Chitinase 11 from rice (Oryza sativa subsp. japonica) belongs to a family of enzymes that break down chitin. The site considered here is made mostly of loops, which present glycines, prolines and aromatic rings alongside polar and charged side chains.

Target sequence: QQAGVGSIITRAMFESMLSHRGDQGCQGAFYTYDAFIKAAGDFPRFGTTGNDETRRRELAAFFGQTSHETTGGWATAPDGPFAWGYCRVNEITPSDPPYYGRGPIQLTHKYNYQLAGDALGLDLVNNPDLVSSDPVVAFRTAIWFWMTAQSPKPSCHDVITNQWTPSGDDRSSGRLPGYGMATNIINGGEECGKGYSTDNAKDRVGYYKRYCDMFRVGYGDNIACRDQKPYGGG

The 85-residue starting minibinder: MTEEEKRKERQKKVKRALEVIKKLYAPADKKLKKFIDENLKTVSKMNMEELKELAEELKALVERVAKKNNLPPPFSSEKDFLKIF

The two are predicted to dock like this:
């Protein structure tokens, strides 16, 4: 078994976290525990860095962000709006060129498909549908994104596990360690620095808190990004 | 793009939307299933106005089906729906 990750996210926990992913209206039966564990094995530091609290918080943050990216939730959803993560696999509305959102992180843009493919040893530029047809590849691309810094952005992993030291510019921009910084890395241009939390930013936080509660770990500081300037001056 | 290429692209997008919505929502509603099955037979021959009308009717029907059956909303916004075009 994959050490560390599987001890926090057991099969039973995974099924409880994502209990609606296979319900009518969702595509998420595609996402399996075995695929998640296999993919995580390619990234030895994912979910295994630091003390138990830090490891639990990283996993809650990863699933918080990826649950938002794939959510089927709505305000009056059964079990609440933050219990419907991993409902979606790919965008219903594909684009041309065909690098539209697929998988737990909704991998988007040709450059990310190229970078992920290079890192994973796959030709994702010419075979982008692998991210929505192979659940191991789907999780590998999401964990790859989480683990990978793309300058000037740190990796989400380094932020959440306290391996990132904000620069002077980061500090003056309100970019500090915590879940809100992961939101900024993933979609800050649309969701951060507005002086209020957008509905999408609130959804990311809602999923995160649910998973933190399930893992019996605190939320940490700086969970929102409404006062963080996005990267690129936006 | 030529006018023919634009029409073919729109046909492809609407067909894919019909196929995805059939898989996710049609088991909940026989009228929706019938609507989709009938239109899948002809979508490749539709003009731009027919495609727009089909997409709008599909949206209205699947949203009603999702609400009636307490299922995930098919589209998060009007902009999300309009991407079919």
């Amino acid at each position: 078994q994959q050490a560390g990750v599987g001890s926090i996210i057991t099969r039973a926990m995974f099924e409880s976290m994502l209990s609606h992913r296979g319900d009518q209206g969702c595509q998420g039966a595609f996402y399996t525990y075995d695929a998640f564990i296999k993919a995580a094995g390619d990234f030895p530091r994912f979910g295994t860095t630091g003390n138990d609290e830090t490891r639990r918080r990283e996993l809650a943050a990863f699933f918080g962000q990826t649950s938002h990216e794939t959510t089927g939730g709505w305000a009056t959803a059964p079990d609440g709006p933050f219990a419907w993560g991993y409902c979606r696999v790919n965008e219903i509305t594909p684009s041309d060129p065909p690098y539209y959102g697929r998988g737990p992180i909704q991998l988007t843009h040709k450059y990310n498909y190229q970078l992920a493919g290079d890192a994973l040893g796959l030709d994702l530029v010419n075979n982008p549908d692998l991210v929505s047809s192979d659940p191991v590849v789907a999780f590998r691309t999401a964990i790859w994104f989480w683990m990978t810094a793309q300058s000037p952005k740190p990796s989400c992993h380094d932020v959440i596990t306290n391996q990132w030291t904000p620069s002077g510019d980061d500090r003056s921009s309100g970019r500090l360690p915590g879940y809100g910084m992961a939101t900024n890395i993933i979609n800050g241009g649309e969701e951060c620095g507005k002086g209020y939390s957008t509905d999408n930013a609130k959804d990311r936080v809602g999923y995160y808190k649910r998973y933190c509660d399930m893992f019996r770990v605190g939320y940490g500081d700086n969970i929102a990004c409404r006062d963080q300037k996005p990267y690129g001056g936006g | 793009m030529t006018e023919e290429e634009k029409r073919k692209e729109r046909q492809k997008k609407v067909k894919r939307a019909l196929e995805v919505i059939k898989k996710l929502y049609a088991p909940a509603d026989k009228k929706l299933k019938k609507f989709i099955d009938e239109n899948l037979k002809t979508v490749s021959k539709m003009n731009m106005e027919e495609l727009k009308e089909l997409a709008e009717e599909l949206k209205a029907l699947v949203e009603r089906v999702a609400k009636k059956n307490n299922l995930p909303p098919p589209f998060s916004s009007e902009k999300d729906f309009l991407k079919i075009f």

On the target, the site includes Q24 to Q27, a patch around W74 and W84, and a stretch from C87 to Y100. The binder meets it with helix 1, a proline-rich loop and helix 4. All structures and binding outcomes here are computed predictions, with no experiment behind them. Each candidate is built on the best design so far, the incumbent, and compared with it.

## Candidate 1

R16→H + I21→L is predicted to boost binding greatly. Both positions lie in helix 1. R16 rested against target P94; histidine keeps that contact, reaches target Y100 and hydrogen-bonds to the backbone of target E91. I21 had no steady partner, whereas leucine meets target I92. Either the hydrogen bond or the added nonpolar contact could explain the gain, and both substitutions carry forward.

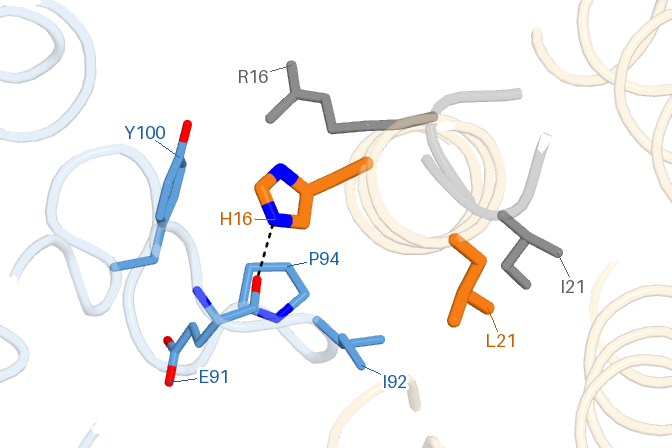
R16→H + I21→L, with old side chains in gray, new ones in orange, and target E91, I92, P94 and Y100 in blue. Dashes in these pictures mark polar contacts in a single prediction; the discussion ignores those that don't recur across predictions.

## Candidate 2

K13→Y + A28→F ranks worse and is dropped. The new rings in helix 1 find only the old partners: target P94 and P97 for position 13, and target Q24 for position 28. Binder E78 gains a hydrogen bond to target N200, but binder V20, K23 and L24 all lose interactions, suggesting that the added bulk shifts the helix.

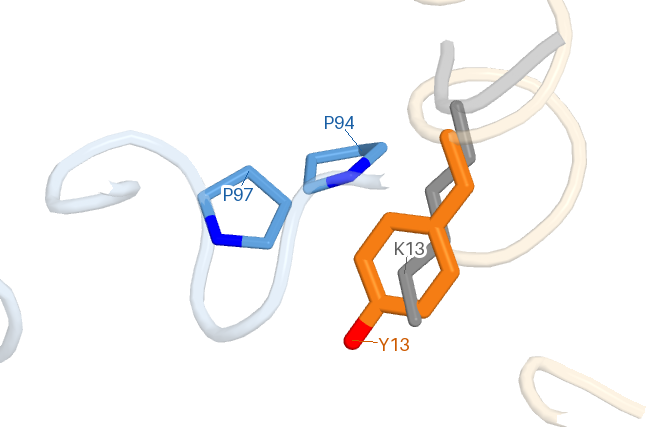
K13→Y beside target P94 and P97.

## Candidate 3

With L24→T + L71→Y, predicted binding is essentially unchanged, so the incumbent stays. The smaller threonine gives up leucine's contacts with target C26, R88 and I92 and its backbone bond to target G25, but hydrogen-bonds to target Q27. In the loop, tyrosine adds a hydrogen bond to target Q24 and touches target G25. Gains and losses may cancel.

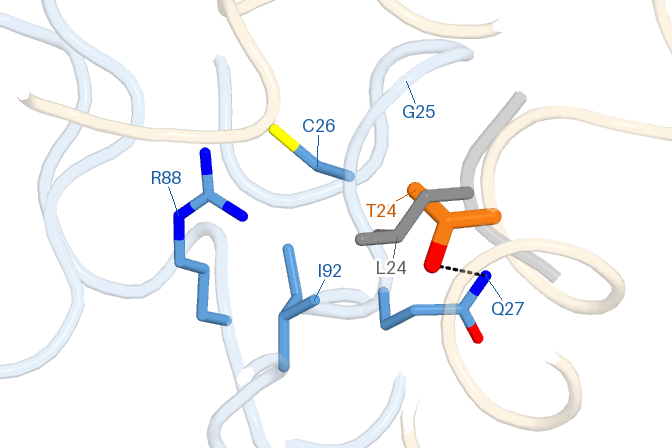
L24→T among target G25, C26, Q27, R88 and I92.

## Candidate 4

V20→Q + K23→Q + I84→L + F85→L is slightly superior by the score. Like valine, binder Q20 lies against target I92, but its longer, amide-tipped side chain also hydrogen-bonds to target N90. Positions 23 and 84 keep their respective partners, target Q27 and T93, and position 85 still has no steady one. The new bond is a plausible cause, though it is not tested alone. All four substitutions are kept.

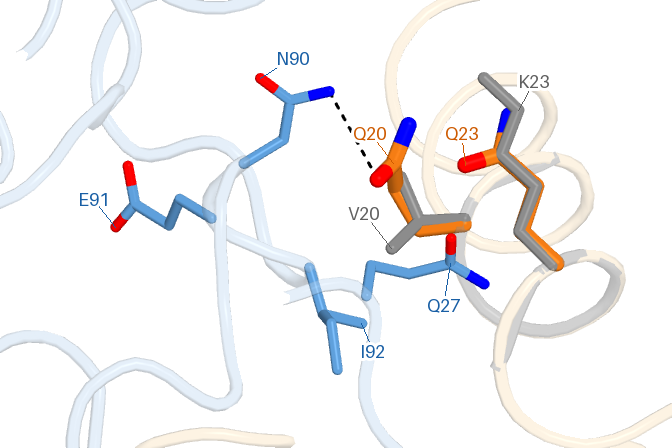
V20→Q + K23→Q with target Q27, N90, E91 and I92.

## Candidate 5

N70→K + L82→R ranks level with the incumbent and is not adopted. In the loop, N70 only grazed target W74 and P78, and lysine settles against the proline. Binder R82, in helix 4, makes no steady contact. Its neighbor K83 gains a salt bridge to target E91, perhaps offset by binder P72 losing touch with target G25 and G72.

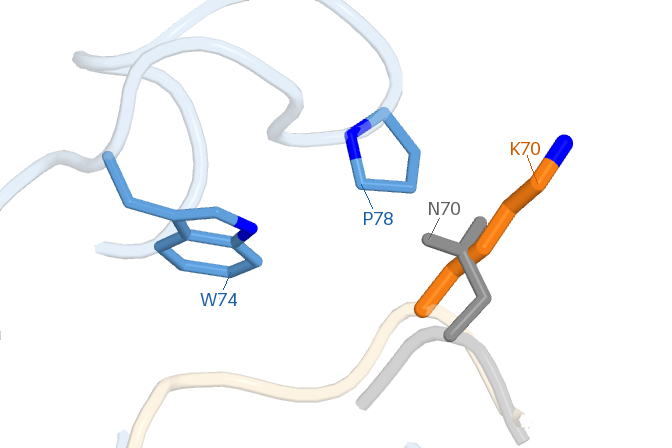
N70→K near target W74 and P78.

## Candidate 6

N70→I + P72→M is predicted to bind far more weakly and is discarded. Position 70 remains marginal. Binder P72, however, was nestled among target G25, G72, W74, W84 and C87. Methionine keeps only G72 and W74 from that set, reaching target T71 and R88 instead, while helix 1 loses hydrogen bonds to target G25 and R88. Proline's compact, rigid ring probably provides a fit that a flexible chain cannot.

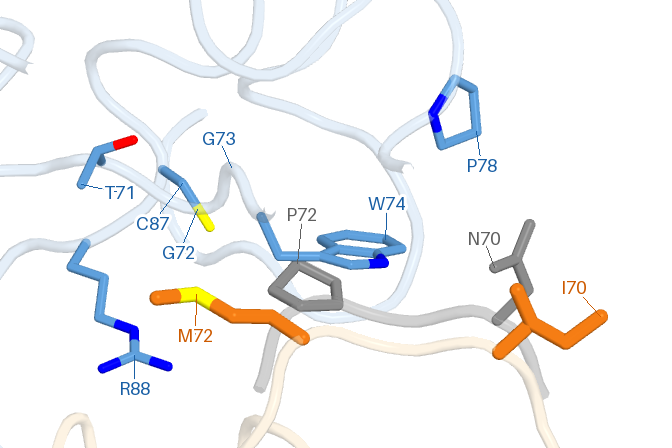
N70→I + P72→M with target T71, G72, W74, P78, C87 and R88.

## Candidate 7

P72→L + P74→Y + F75→M + F81→E ranks far worse, leaving the incumbent in place. Before the change, binder P72 sat against the target's tryptophans and binder F75 against target T93, while the other two made only glancing contact. The variant cannot be placed reliably on the target, so its contacts are unknown. Removing two prolines may loosen the binder's loop.

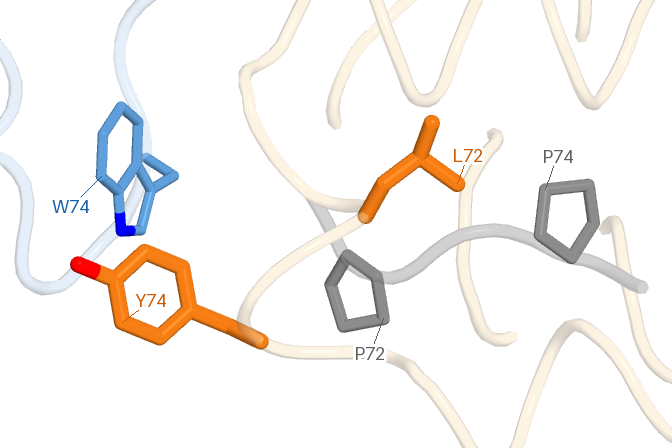
P72→L + P74→Y near target W74, with the old binder laid onto the new pose.

## Candidate 8

For K13→F + L24→D + A28→Q + P73→V, predicted binding is sharply reduced, and none is kept. Binder F13 retains lysine's partners, and binder Q28 leans more firmly on target Q24. Aspartate forms a salt bridge with target R88 but loses target Q27 and I92. Valine abandons both the proline's contact with target W74 and its backbone hydrogen bond to target R88. The losses at positions 24 and 73 are the likeliest causes.

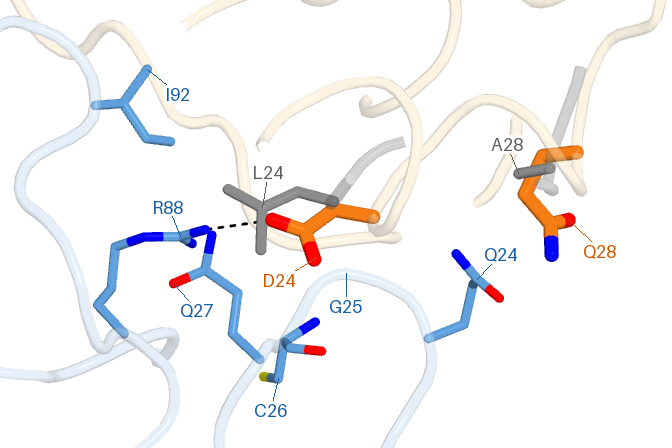
L24→D + A28→Q with target Q24 to Q27, R88 and I92.

## Candidate 9

R7→E + K31→E + N70→K + D80→E makes no clear difference to predicted binding, and the incumbent stands. Positions 7 and 31 have no steady target contact before or after, and binder K70 just brushes target W74. In helix 4, E80 replaces aspartate's hydrogen bond to target T93 with one from its backbone, which may be an even trade.

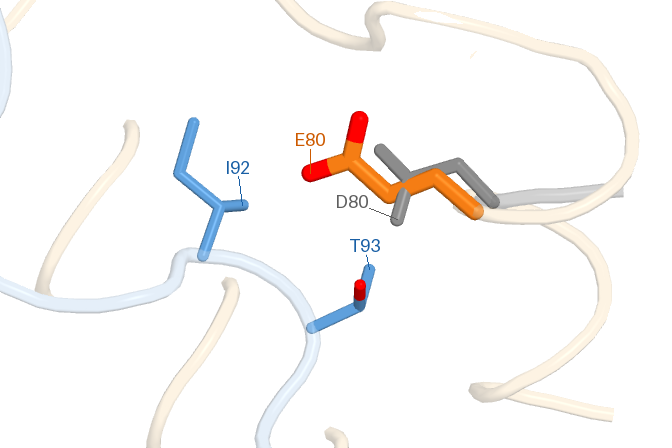
D80→E beside target I92 and T93.

## Candidate 10

H16→K + L24→E is predicted to diminish binding greatly and is rejected. Lysine preserves histidine's contacts with target E91, P94 and Y100. Glutamate pairs with target R88 but loses target C26 and I92, and binder Y25 no longer hydrogen-bonds to that arginine. A salt bridge seems a poor replacement for leucine's nonpolar surface, although the lysine may share the blame.

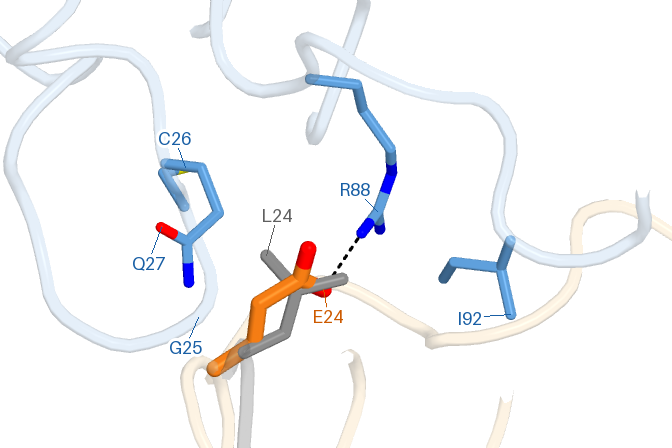
L24→E among target G25, C26, Q27, R88 and I92.

## Candidate 11

K31→E + N70→K + D80→E + F81→Y is inferior by the score and is set aside. Binder E31 stays off the interface, while K70 meets target P78. This time E80 touches target T93 without a hydrogen bond, and Y81 loses phenylalanine's faint contact there. The other three substitutions were tolerated in candidate 9, so suspicion falls on the tyrosine.

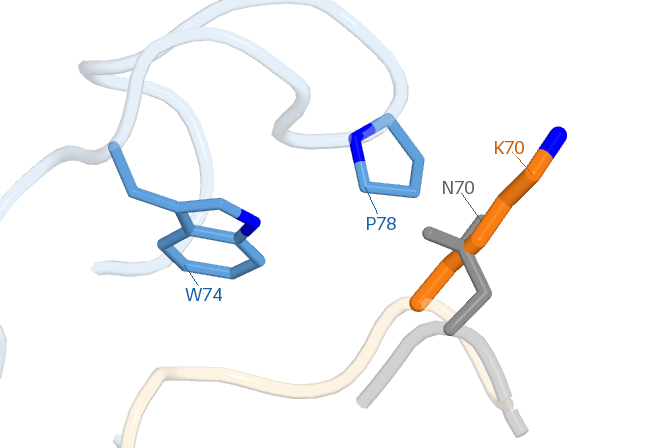
N70→K alongside target W74 and P78.

## Candidate 12

K13→F + L24→W + L71→V + D80→N ranks far worse and goes no further. Tryptophan reaches target N90 but loses leucine's close fit against target G25 and C26, though the backbone bond survives. Binder F13 trades target P97 for T93, V71 still touches target Q24, and N80 lets go of target T93. An oversized residue at 24 and a lost hydrogen bond at 80 could both contribute.

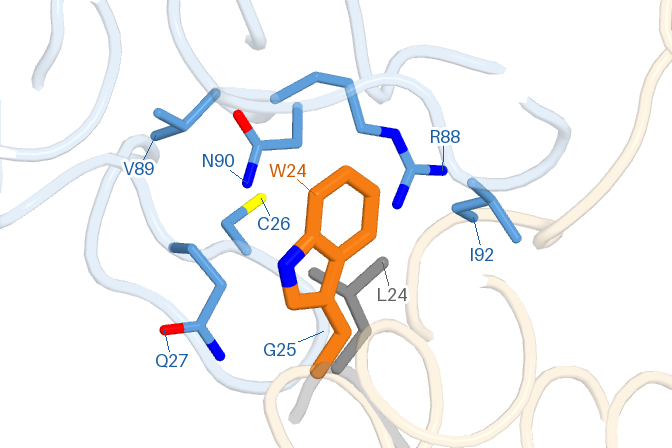
L24→W with target G25, C26, Q27, R88, N90 and I92.

## Candidate 13

K31→E + N70→K leaves predicted binding about the same, and neither is retained. Position 31, in helix 2, has no steady target partner with either charge. Lysine at 70 skims target W74, much as asparagine did. Both positions appear too peripheral for these changes to matter.

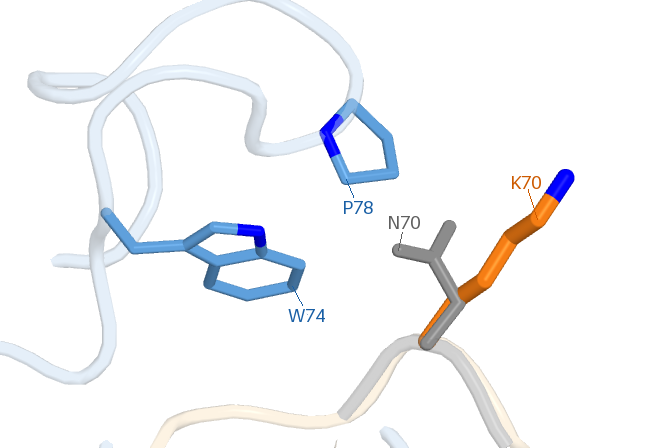
N70→K shown with target W74 and P78.

## Candidate 14

E9→I + N70→K + K79→R + L82→R roughly ties with the incumbent, which stays. Positions 9 and 82 remain without steady contacts, and position 70 is still marginal. R79 turns lysine's faint contact with target E190 into a salt bridge, and binder K83 pairs with target E91. Such pairs may earn little because exposed charges are already well served by water.

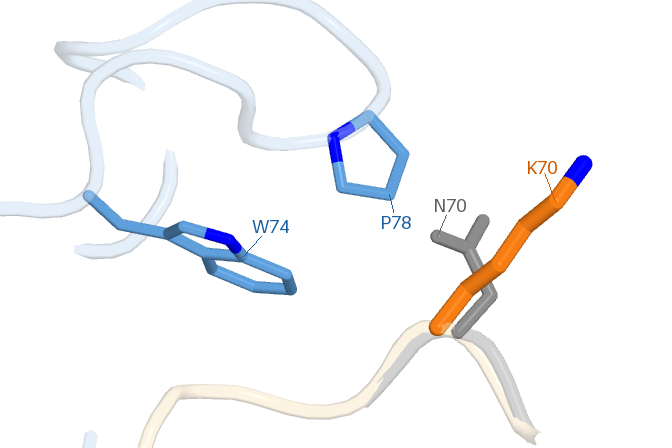
N70→K next to target W74 and P78.

## Candidate 15

E9→L + K12→R is predicted to bind slightly more tightly. Early in helix 1, E9 had no steady partner, but leucine rests on target P97. Arginine lightly touches the same proline, where lysine made no lasting contact. Covering this nonpolar ring plausibly supplies the small gain, and both substitutions join the incumbent.

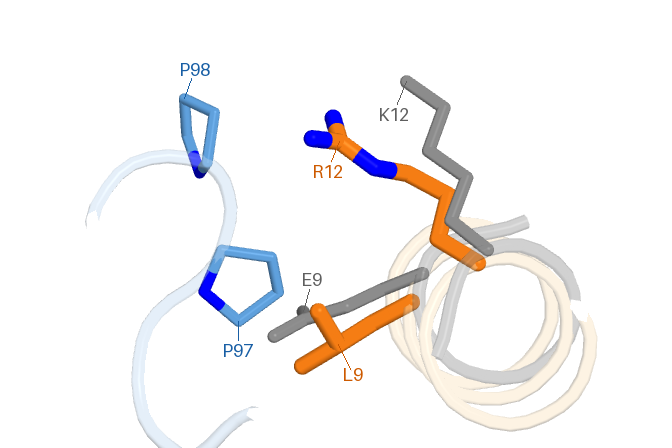
E9→L + K12→R beside target P97 and P98.

## Candidate 16

K13→I + T42→I + N70→K + L82→R ranks slightly worse and is not kept. Isoleucine at 13 retains target P94 and P97, while the other three positions still make little or no contact. Binder K83 gains polar links to target E91 and S95, but binder L9 slips off target P97 and binder L24 loses its backbone bond to target G25. A small shift of helix 1 may outweigh the gains.

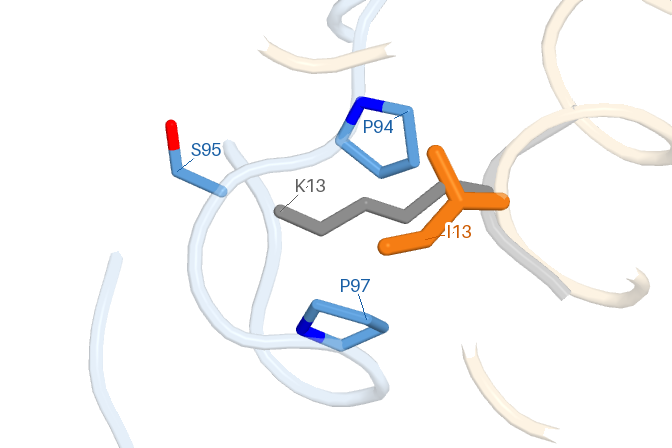
K13→I with target P94, S95 and P97.

## Candidate 17

With R12→K + H16→F, predicted binding is reduced, so the incumbent holds. Phenylalanine covers target I92, P94 and Y100 as histidine did, but its ring cannot hydrogen-bond to the backbone of target E91. Binder K12 settles on target P97 as binder L9 and K13 leave it, and binder Q20 loses its bond to target N90. The missing hydrogen bonds are a likely explanation.

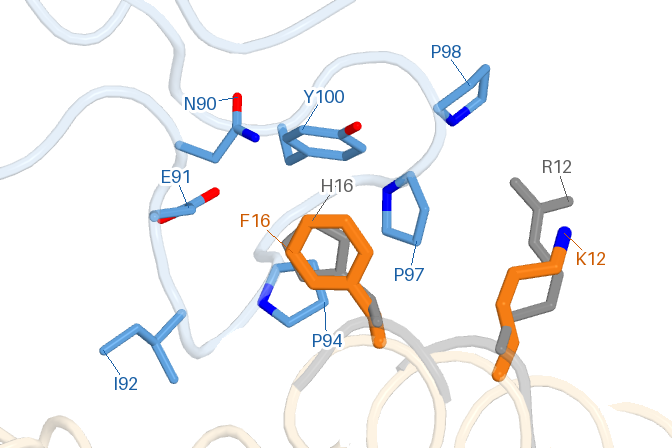
R12→K + H16→F with target N90, E91, I92, P94, P97 and Y100.

## What the predictions favor

Candidate 15 is the best design overall and ranks far better than the start. It carries E9→L + K12→R + R16→H + V20→Q + I21→L + K23→Q + I84→L + F85→L, and its interface is modelled with confidence.

Final sequence: MTEEEKRKLRQRKVKHALEQLKQLYAPADKKLKKFIDENLKTVSKMNMEELKELAEELKALVERVAKKNNLPPPFSSEKDFLKLL

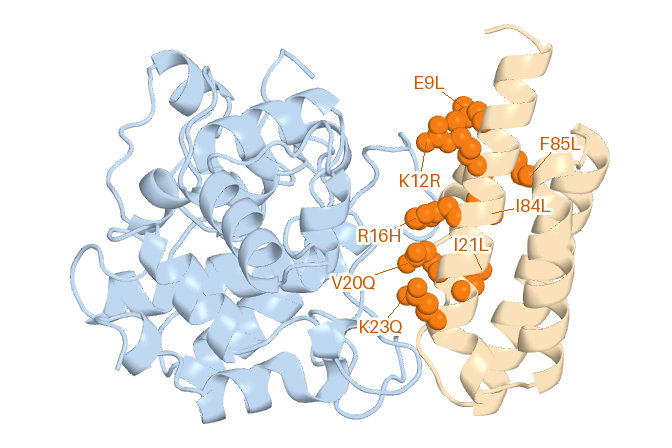
The final complex, with the target in pale blue, the binder in pale orange and side chains that differ from the start as orange spheres.

Along helix 1, the predictions favor nonpolar contact combined with well-placed hydrogen bonds. Histidine at 16 offers both, covering target P94 and Y100 while bonding to the backbone of target E91. Leucines at 9 and 21 cover target P97 and I92, respectively, and glutamines at 20 and 23 bond to target N90 and Q27. Position 24 suits a moderately sized, uncharged residue such as leucine against target G25 to Q27, with binder Y25 bonding to target R88.

In the loop, the favored designs keep P72 and P73 against the target's W74 patch. In helix 4, they keep a hydrogen bond from position 80 to target T93, with a nonpolar side chain at 84 touching the same threonine.

Because substitutions always come in groups here, individual blame is an inference. Even so, the predictions argue against replacing those prolines, putting an acid or tryptophan at 24, or exchanging H16 for arginine, lysine or phenylalanine. Every candidate that replaces binder K13 with an aromatic or branched side chain also ranks lower. Extra charges and salt bridges around the rim bring no clear predicted benefit.